# Nanobody interactions with the exodeoxyribonuclease 7 small subunit

The target is the small subunit of exodeoxyribonuclease 7 from Alphaproteobacteria.

Target sequence: MTTTLSFEDAMKRLEEIVQFLERGNIPLEEAVQAYEEGMILKQFCLEKLEHAQLRIEKVAGVPKKEPESVE

Starting nanobody, numbered sequentially along its chain: QVQLVESGGGLVQPGRSLRLSCAASGYAISLSTNAWYRQAPGKQRELVASINVLDITKYADSVKGRFTISRDNGKNTVYLQMNSLKPEDTAVYYCNVRKDGYWGQGTQVTVSS

The predicted pose of the binder on its target:
């Protein structure tokens, strides 16, 4: 499943869900559903960070495609 | 208090387009899955399209490629763009903002020659 949602927008939604959960006097079923939606956003944000880390590692550690180390 | 107001329905000829809107108040739509359902006379209400907190969309097979669900979180509004309308799309369309609780009153869509 693909999405065009940015990391920054997903984080904003996650922050809003956290604020909603921190409000008092929320019906239990609403709190559970908000928590479930927050977990979806959290996992997405974690995957985006992991992908960014791998991309940084690839750039920092990848030699040029020309065979400089052979020469 | 959560309120949902659907609009944009009407009578149109086959092959034409309509855009339905669902303006929400009292609840931020970005915090849940939003959906459009429809109910034709004598039939059960059926899911037409949904969009989750990641903006991932799902569609009933009968509308894939013709309908597009979207939302504008700044306006707190959910949309259904309905293209290439067919007589079998005739129904009352309902907005749903949270899967178990918040429904609009519906807007009639009639597709007829």
């Amino acid at each position: 499943m693909t999405t065009t949602l940015s990391f920054e927008d997903a984080m904003k939604r996650l922050e809003e869900i956290v604020q909603f959960l921190e409000r008092g006097n929320i019906p239990l079923e609403e709190a559970v559903q908000a928590y479930e939606e927050g977990m979806i956003l959290k996992q997405f944000c974690l995957e985006k960070l992991e992908h960014a880390q791998l991309r940084i590692e690839k750039v920092a550690g990848v030699p040029k495609k020309e065979p400089e180390s052979v020469e | 208090q959560v309120q949902l107001v659907e609009s944009g329905g009407g009578l149109v000829q086959p092959g034409r387009s309509l855009r339905l809107s669902c303006a929400a108040s009292g609840y931020a739509i970005s915090l849940s899955t939003n959906a459009w359902y429809r109910q034709a006379p004598g039939k059960q209400r059926e899911l037409v399209a949904s969009i989750n907190v990641l903006d991932i969309t799902k569609y009933a097979d009968s509308v894939k490629g013709r309908f597009t669900i979207s939302r504008d979180n700044g306006k707190n509004t959910v949309y259904l763009q309905m293209n290439s309308l067919k007589p079998e799309d005739t129904a009352v369309y309902y907005c749903n903002v949270r899967k178990d609780g918040y429904w609009g009153q519906g807007t009639q869509v009639t597709v007829s020659s």

All structures and binding effects described here are computed predictions, and none is an experimental measurement.

## The CDR1 and CDR2 contacts

The first design, L54Q in CDR2, is predicted to bind much more weakly than the starting nanobody. The binder's Leu54 lies against Ile40, Leu41 and Phe44 on a target helix, and its backbone forms a hydrogen bond with the target's Thr3. With glutamine, no reliable complex is modelled. A polar amide is probably a poor partner for this hydrophobic patch, where it would give up water without gaining good hydrogen bonds.

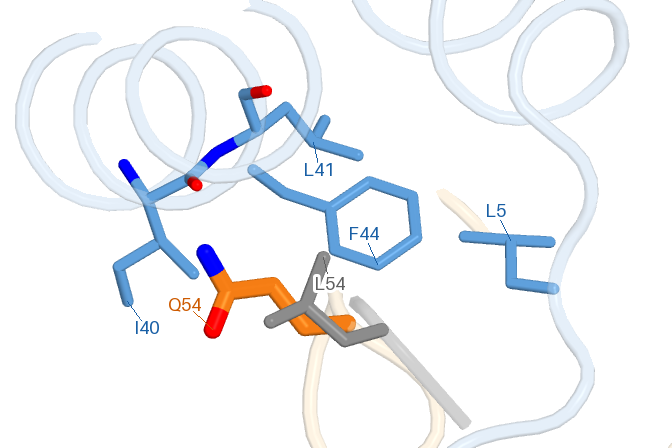
L54Q laid onto the parent pose near Leu5, Ile40, Leu41 and Phe44, with the old side chain in gray, the new one in orange and target residues in blue. Each close-up shows one of several predicted models, with close polar atoms joined by dashes; the description keeps to bonds found in a majority of the models.

When S32G in CDR1 is combined with L54Y, predicted affinity falls steeply. The binder's Ser32 only grazes the target's Glu37, whereas Leu54 is well engaged with the hydrophobic patch. Glycine could loosen the loop and tyrosine could crowd the patch, but the design has no dependable pose, and the two effects cannot be separated here.

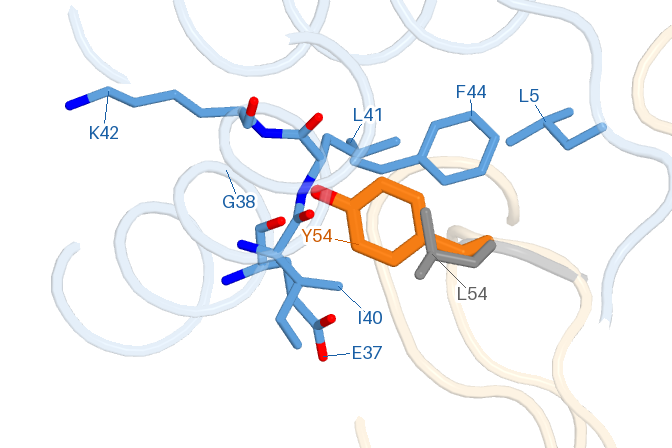
L54Y superimposed on the parent pose, with target residues including Ile40, Leu41 and Phe44.

The pair S32N and D55S is predicted to be severely damaging, and the binding mode becomes uncertain. Asparagine enlarges the side chain beside the target's Glu37, while serine removes the charge with which CDR2's Asp55 forms a salt bridge to the target's Arg13. Losing that bridge is a plausible cause, although neither replacement is tested alone.

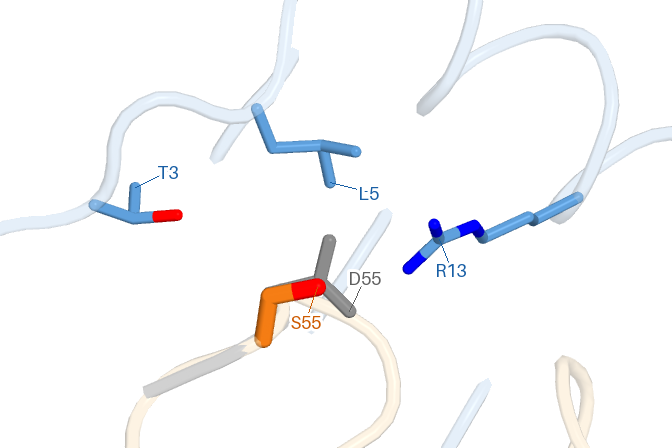
D55S placed on the parent pose beside the target's Thr3, Leu5 and Arg13.

A design carrying only S30G, in CDR1, is predicted to bind more weakly. The binder's Ser30 rests against the target's Arg13, and the glycine variant cannot be placed with confidence. Removing the side chain may both sacrifice this contact and make the loop more flexible.

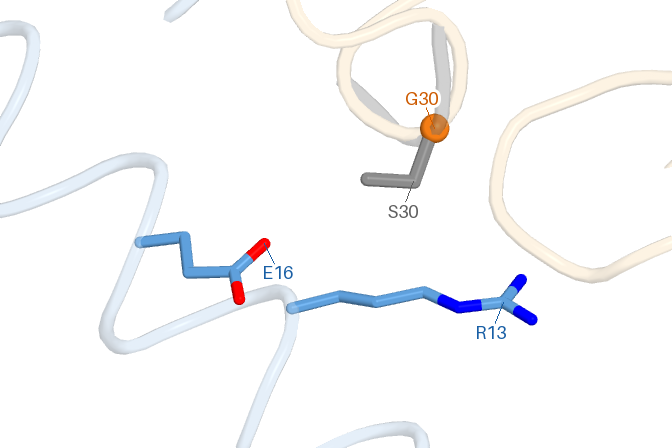
S30G overlaid on the parent pose next to the target's Arg13 and Glu16.

Predicted affinity falls sharply with L31F and L54A together. In the parent sequence, still the starting nanobody, CDR1's Leu31 sits against the target's Glu16, Ile17 and Phe20. Phenylalanine adds a rigid ring there, while alanine strips away most of the side chain covering Ile40, Leu41 and Phe44. Either crowding at one site or underfilling at the other could explain why no convincing pose emerges.

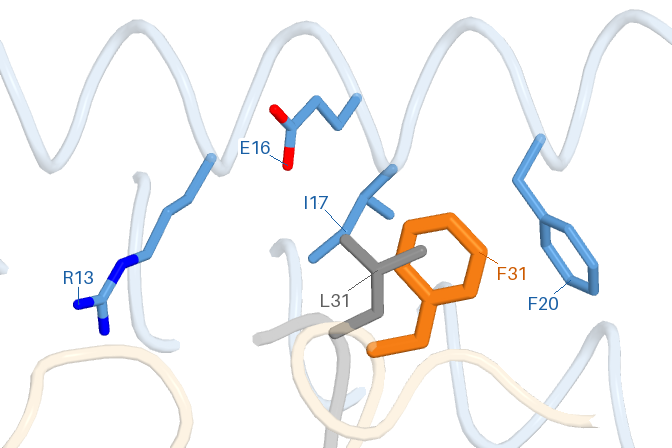
L31F with the target's Arg13, Glu16, Ile17 and Phe20.

## The margins of the interface

The CDR3 replacement Y102N is predicted to be advantageous, and this design becomes the parent sequence. The binder's Tyr102 forms a hydrogen bond with the target's Glu30, whereas the shorter Asn102 makes no persistent contact. The binder's Arg98 also stops packing against the target's Gln33. These losses do not explain the gain, but they show that a modelled hydrogen bond is not always worth preserving.

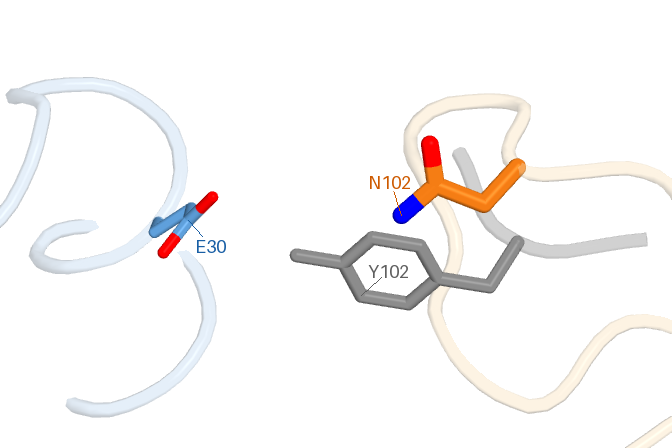
Y102N beside the target's Glu30.

With A28P in CDR1 and T57L in CDR2, the nanobody is predicted to bind more tightly, and both replacements are carried forward. Neither position touches the target consistently, before or after. Elsewhere, the binder's Arg98 gains a hydrogen bond to the backbone of the target's Glu30. The benefit may be indirect, perhaps through proline restricting the shape of CDR1, but it cannot be assigned to either replacement.

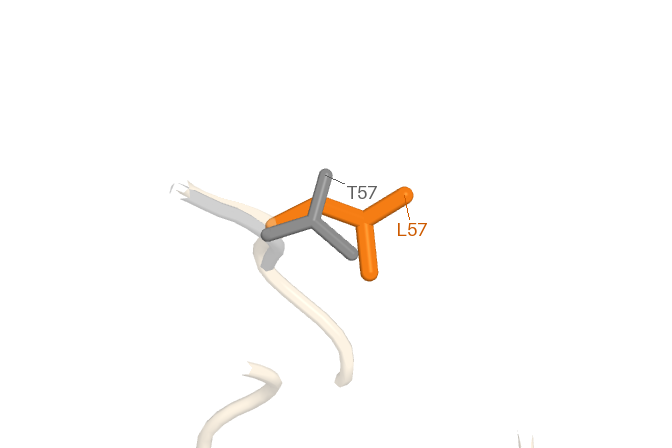
T57L, with no target residue close enough to be drawn.

## The helices facing CDR1 and CDR2

Introduced alone into the new parent sequence, L54Y is predicted to be highly damaging. Leucine's fit against the target's Ile40, Leu41 and Phe44, with its backbone bond to Thr3, gives way to an uncertain pose. Tyrosine is thus sufficient for a large loss, without the S32G that accompanied it earlier. Together with the glutamine result, this suggests that the patch prefers a fully nonpolar side chain of about leucine's size.

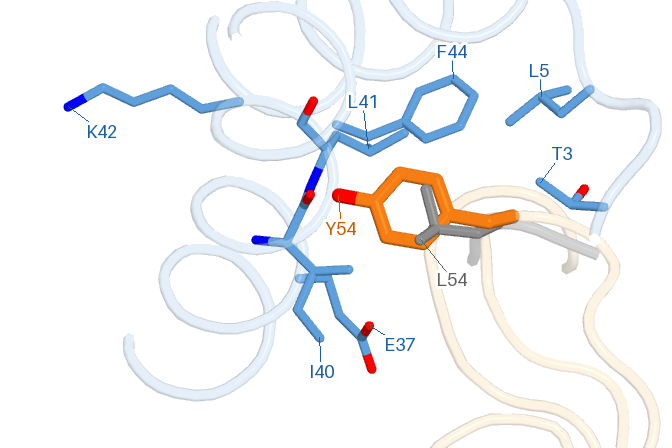
L54Y laid onto the parent pose among target residues including Thr3, Ile40, Leu41 and Phe44.

The CDR1 replacement Y27A gives a design predicted to bind far more weakly. The binder's Tyr27 packs against the target's Phe20, which alanine does not reach. CDR3 is affected too: Arg98 loses its hydrogen bond to the backbone of the target's Glu30, and the binder's Asp100 comes close to that like-charged residue. The aromatic contact may therefore help to orient the whole nanobody as well as burying nonpolar surface.

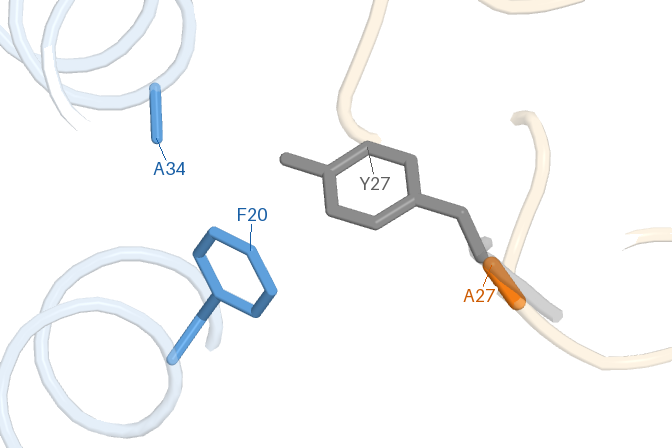
Y27A with the target's Phe20 and Ala34.

Predicted affinity falls with T33Y, also in CDR1. The binder's Thr33 makes only marginal contact with the target's Glu37. Tyr33 forms a backbone hydrogen bond with it, but the binder's Ser30 loses contact with the target's Arg13. The large ring may shift the loop, so that one interaction is gained at the expense of another.

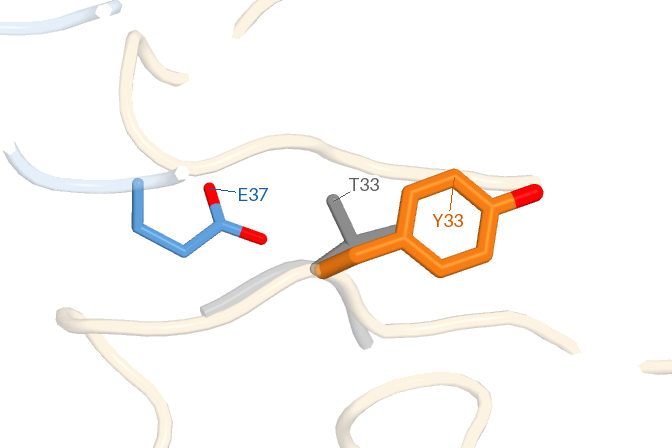
T33Y next to the target's Glu37.

The replacement S30E is predicted to weaken binding greatly. Ser30 of the binder lies against the target's Arg13, so glutamate might seem to offer a salt bridge, yet no credible complex is obtained. The longer side chain may not fit, and the target's nearby Glu16 could repel it. Since glycine also fares worse, the position appears to suit a side chain that is present but small and neutral.

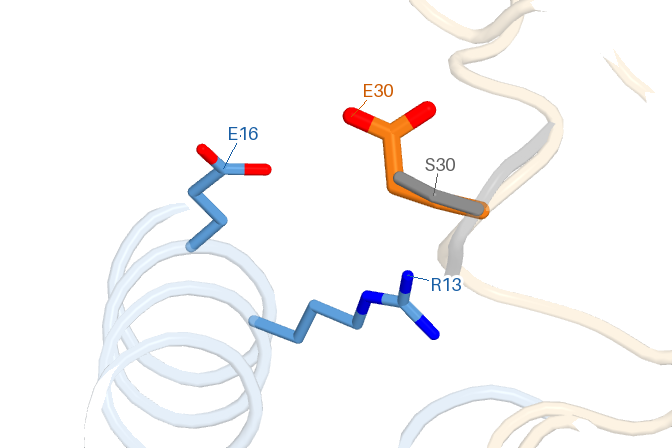
S30E superimposed on the parent pose near the target's Arg13 and Glu16.

## CDR3 and the neighbouring loops

With G101L in CDR3, predicted affinity rises, and the replacement joins the parent sequence. Glycine makes no lasting contact, whereas Leu101 lies against the target's Glu29, Glu30 and Gln33. Although these residues are polar, their methylene groups offer a surface that leucine can plausibly cover. In CDR1, Ser32 now packs against the target's Glu37, and Thr33 forms a backbone hydrogen bond with it. These gains appear to outweigh the loss of the hydrogen bonds involving backbone atoms between the binder's Arg98 and the target's Glu30, and between the binder's Lys99 and the target's Gln33.

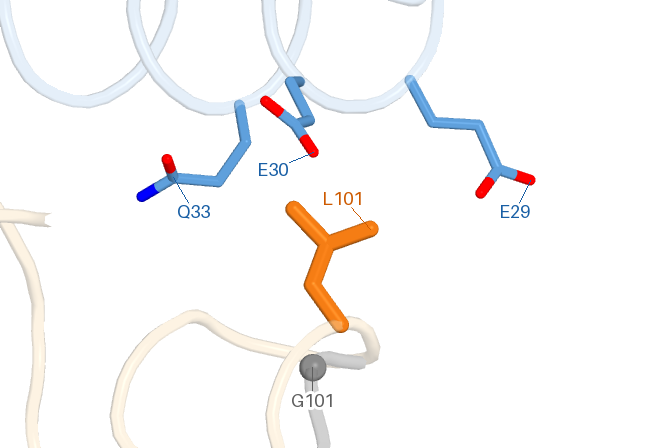
G101L with the target's Glu29, Glu30 and Gln33.

In CDR1, L31I is predicted to be tolerated, with no clear gain, so leucine stays. In the current pose Leu31 contacts the target's Arg13, Glu16 and Ile17, and isoleucine meets the same residues. The binder's Ser32 and Arg98 lose their packing against Glu37 and Gln33, respectively, at no evident cost. The site seems to accept either branching pattern in an aliphatic side chain of this size.

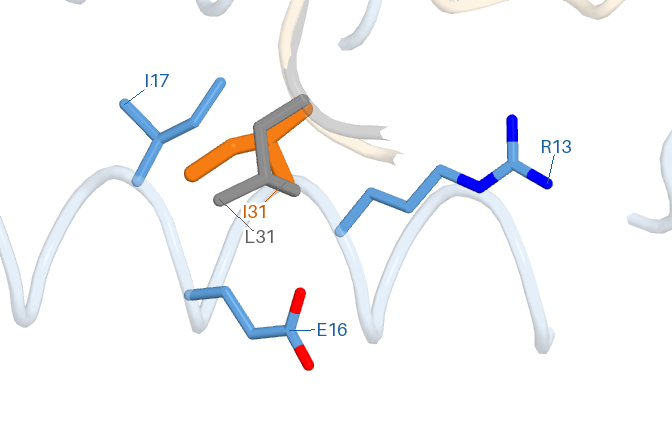
L31I beside the target's Arg13, Glu16 and Ile17.

The design with L101K is predicted to bind more weakly than the parent sequence. Lysine might be expected to pair with the target's Glu29 or Glu30, but it makes no stable contact, and leucine's packing against these residues and Gln33 disappears. The binder's Arg98 regains its bond to the backbone of Glu30, while Ser32 and Thr33 lose their interactions with Glu37. This largely reverses the changes seen with G101L, suggesting that nonpolar packing serves this position better than an opposite charge, which may simply remain solvated.

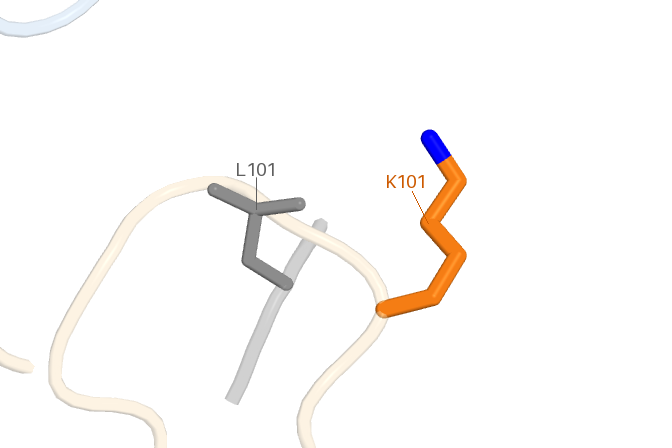
L101K with the parent binder laid onto the new pose, and no target residue near enough to be drawn.

Predicted affinity is essentially unchanged by I56L in CDR2, and the replacement is not retained. The binder's Ile56 touches Met1 and Thr3 in the target's N-terminal loop, and leucine extends this contact to Thr2. A chain end is often mobile, which may be why the added contact brings no clear benefit.

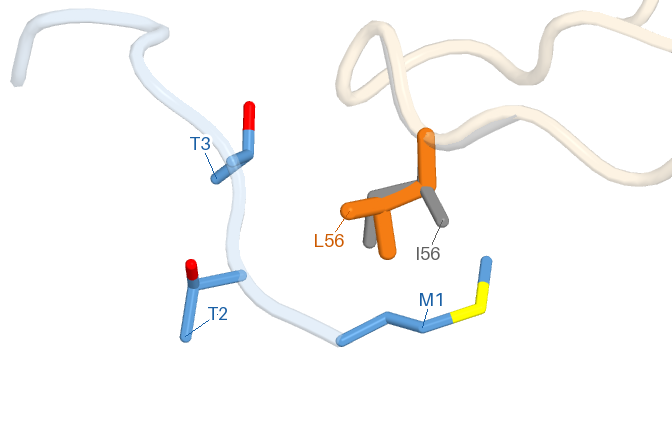
I56L with the target's Met1, Thr2 and Thr3.

Combining V53K in CDR2 with R98K in CDR3 is predicted to be very damaging and leaves the pose unresolved. The binder's Val53 nestles against the target's Glu37, Ile40 and Leu41, with a backbone hydrogen bond to Arg13. Its Arg98 lies along the target's Glu30 and Gln33 and forms a salt bridge with Glu30. Lysine at 53 would put a long, charged side chain into a largely hydrophobic site, while lysine at 98 keeps the charge but lacks arginine's flat guanidinium group. The former seems the harsher change, though the pair cannot establish this.

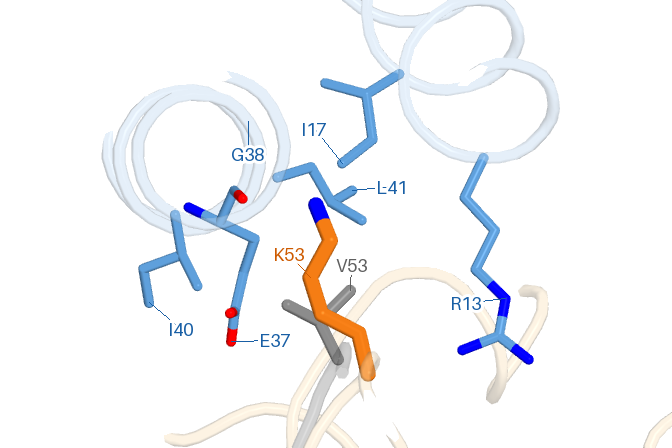
V53K overlaid on the parent pose, with target residues including Arg13, Glu37, Ile40 and Leu41.

The CDR1 replacement S32V is predicted to bind more weakly and is set aside. The binder's Ser32 sits closely against the target's Glu37, which valine only brushes. Thr33 loses its backbone bond to Glu37, and Leu101 loses contact with the target's Gln33, although Arg98 gains a backbone hydrogen bond there. A branched, nonpolar side chain may sit less comfortably than serine beside the glutamate and disturb the adjoining contacts.

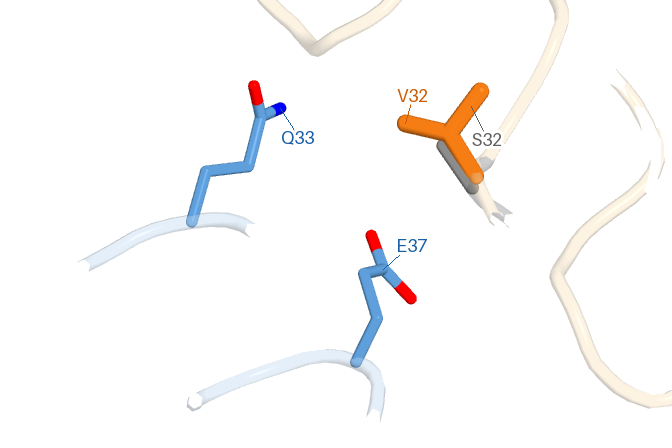
S32V near the target's Gln33 and Glu37.

## Requirements of the target surface

The best design overall carries A28P, T57L, G101L and Y102N. It has a confidently modelled interface and is predicted to bind much more tightly than the starting nanobody.

Final sequence: QVQLVESGGGLVQPGRSLRLSCAASGYPISLSTNAWYRQAPGKQRELVASINVLDILKYADSVKGRFTISRDNGKNTVYLQMNSLKPEDTAVYYCNVRKDLNWGQGTQVTVSS

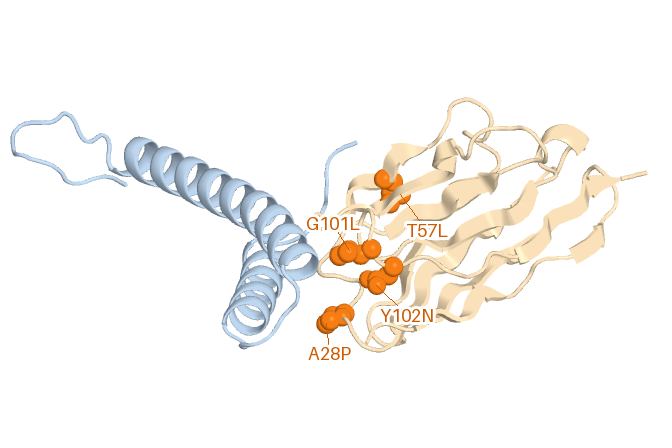
The whole final complex, with the target in pale blue, the binder in pale orange and the side chains that differ from the start as orange spheres.

The predictions favor nonpolar side chains of well-matched size at the main packing sites. Binder Leu54, alongside Val53, covers the target's Ile40 and Leu41 and reaches Phe44. Tyr27 supplies an aromatic partner for the target's Phe20, and Leu101 covers its Glu29, Glu30 and Gln33. Leucine and isoleucine serve about equally at binder position 31, against Ile17, and at position 56, against the N-terminus.

Around these sites, the predictions favor small polar residues: serine at binder position 30, beside the target's Arg13, and serine and threonine at 32 and 33, beside its Glu37. The salt bridges from binder Asp55 to Arg13 and from binder Arg98 to Glu30 persist in the best design, though neither is tested in isolation. Away from direct contact, asparagine is preferred to tyrosine at 102, and Pro28 and Leu57 are supported as a pair.

The replacements to avoid, according to the predictions, are glutamine or tyrosine at 54, alanine at 27, glycine or glutamate at 30, valine at 32, tyrosine at 33 and lysine at 101. On this charged surface, adding an opposite charge or a hydrogen bond is a less dependable route to higher predicted affinity than fitting a side chain closely to the helices.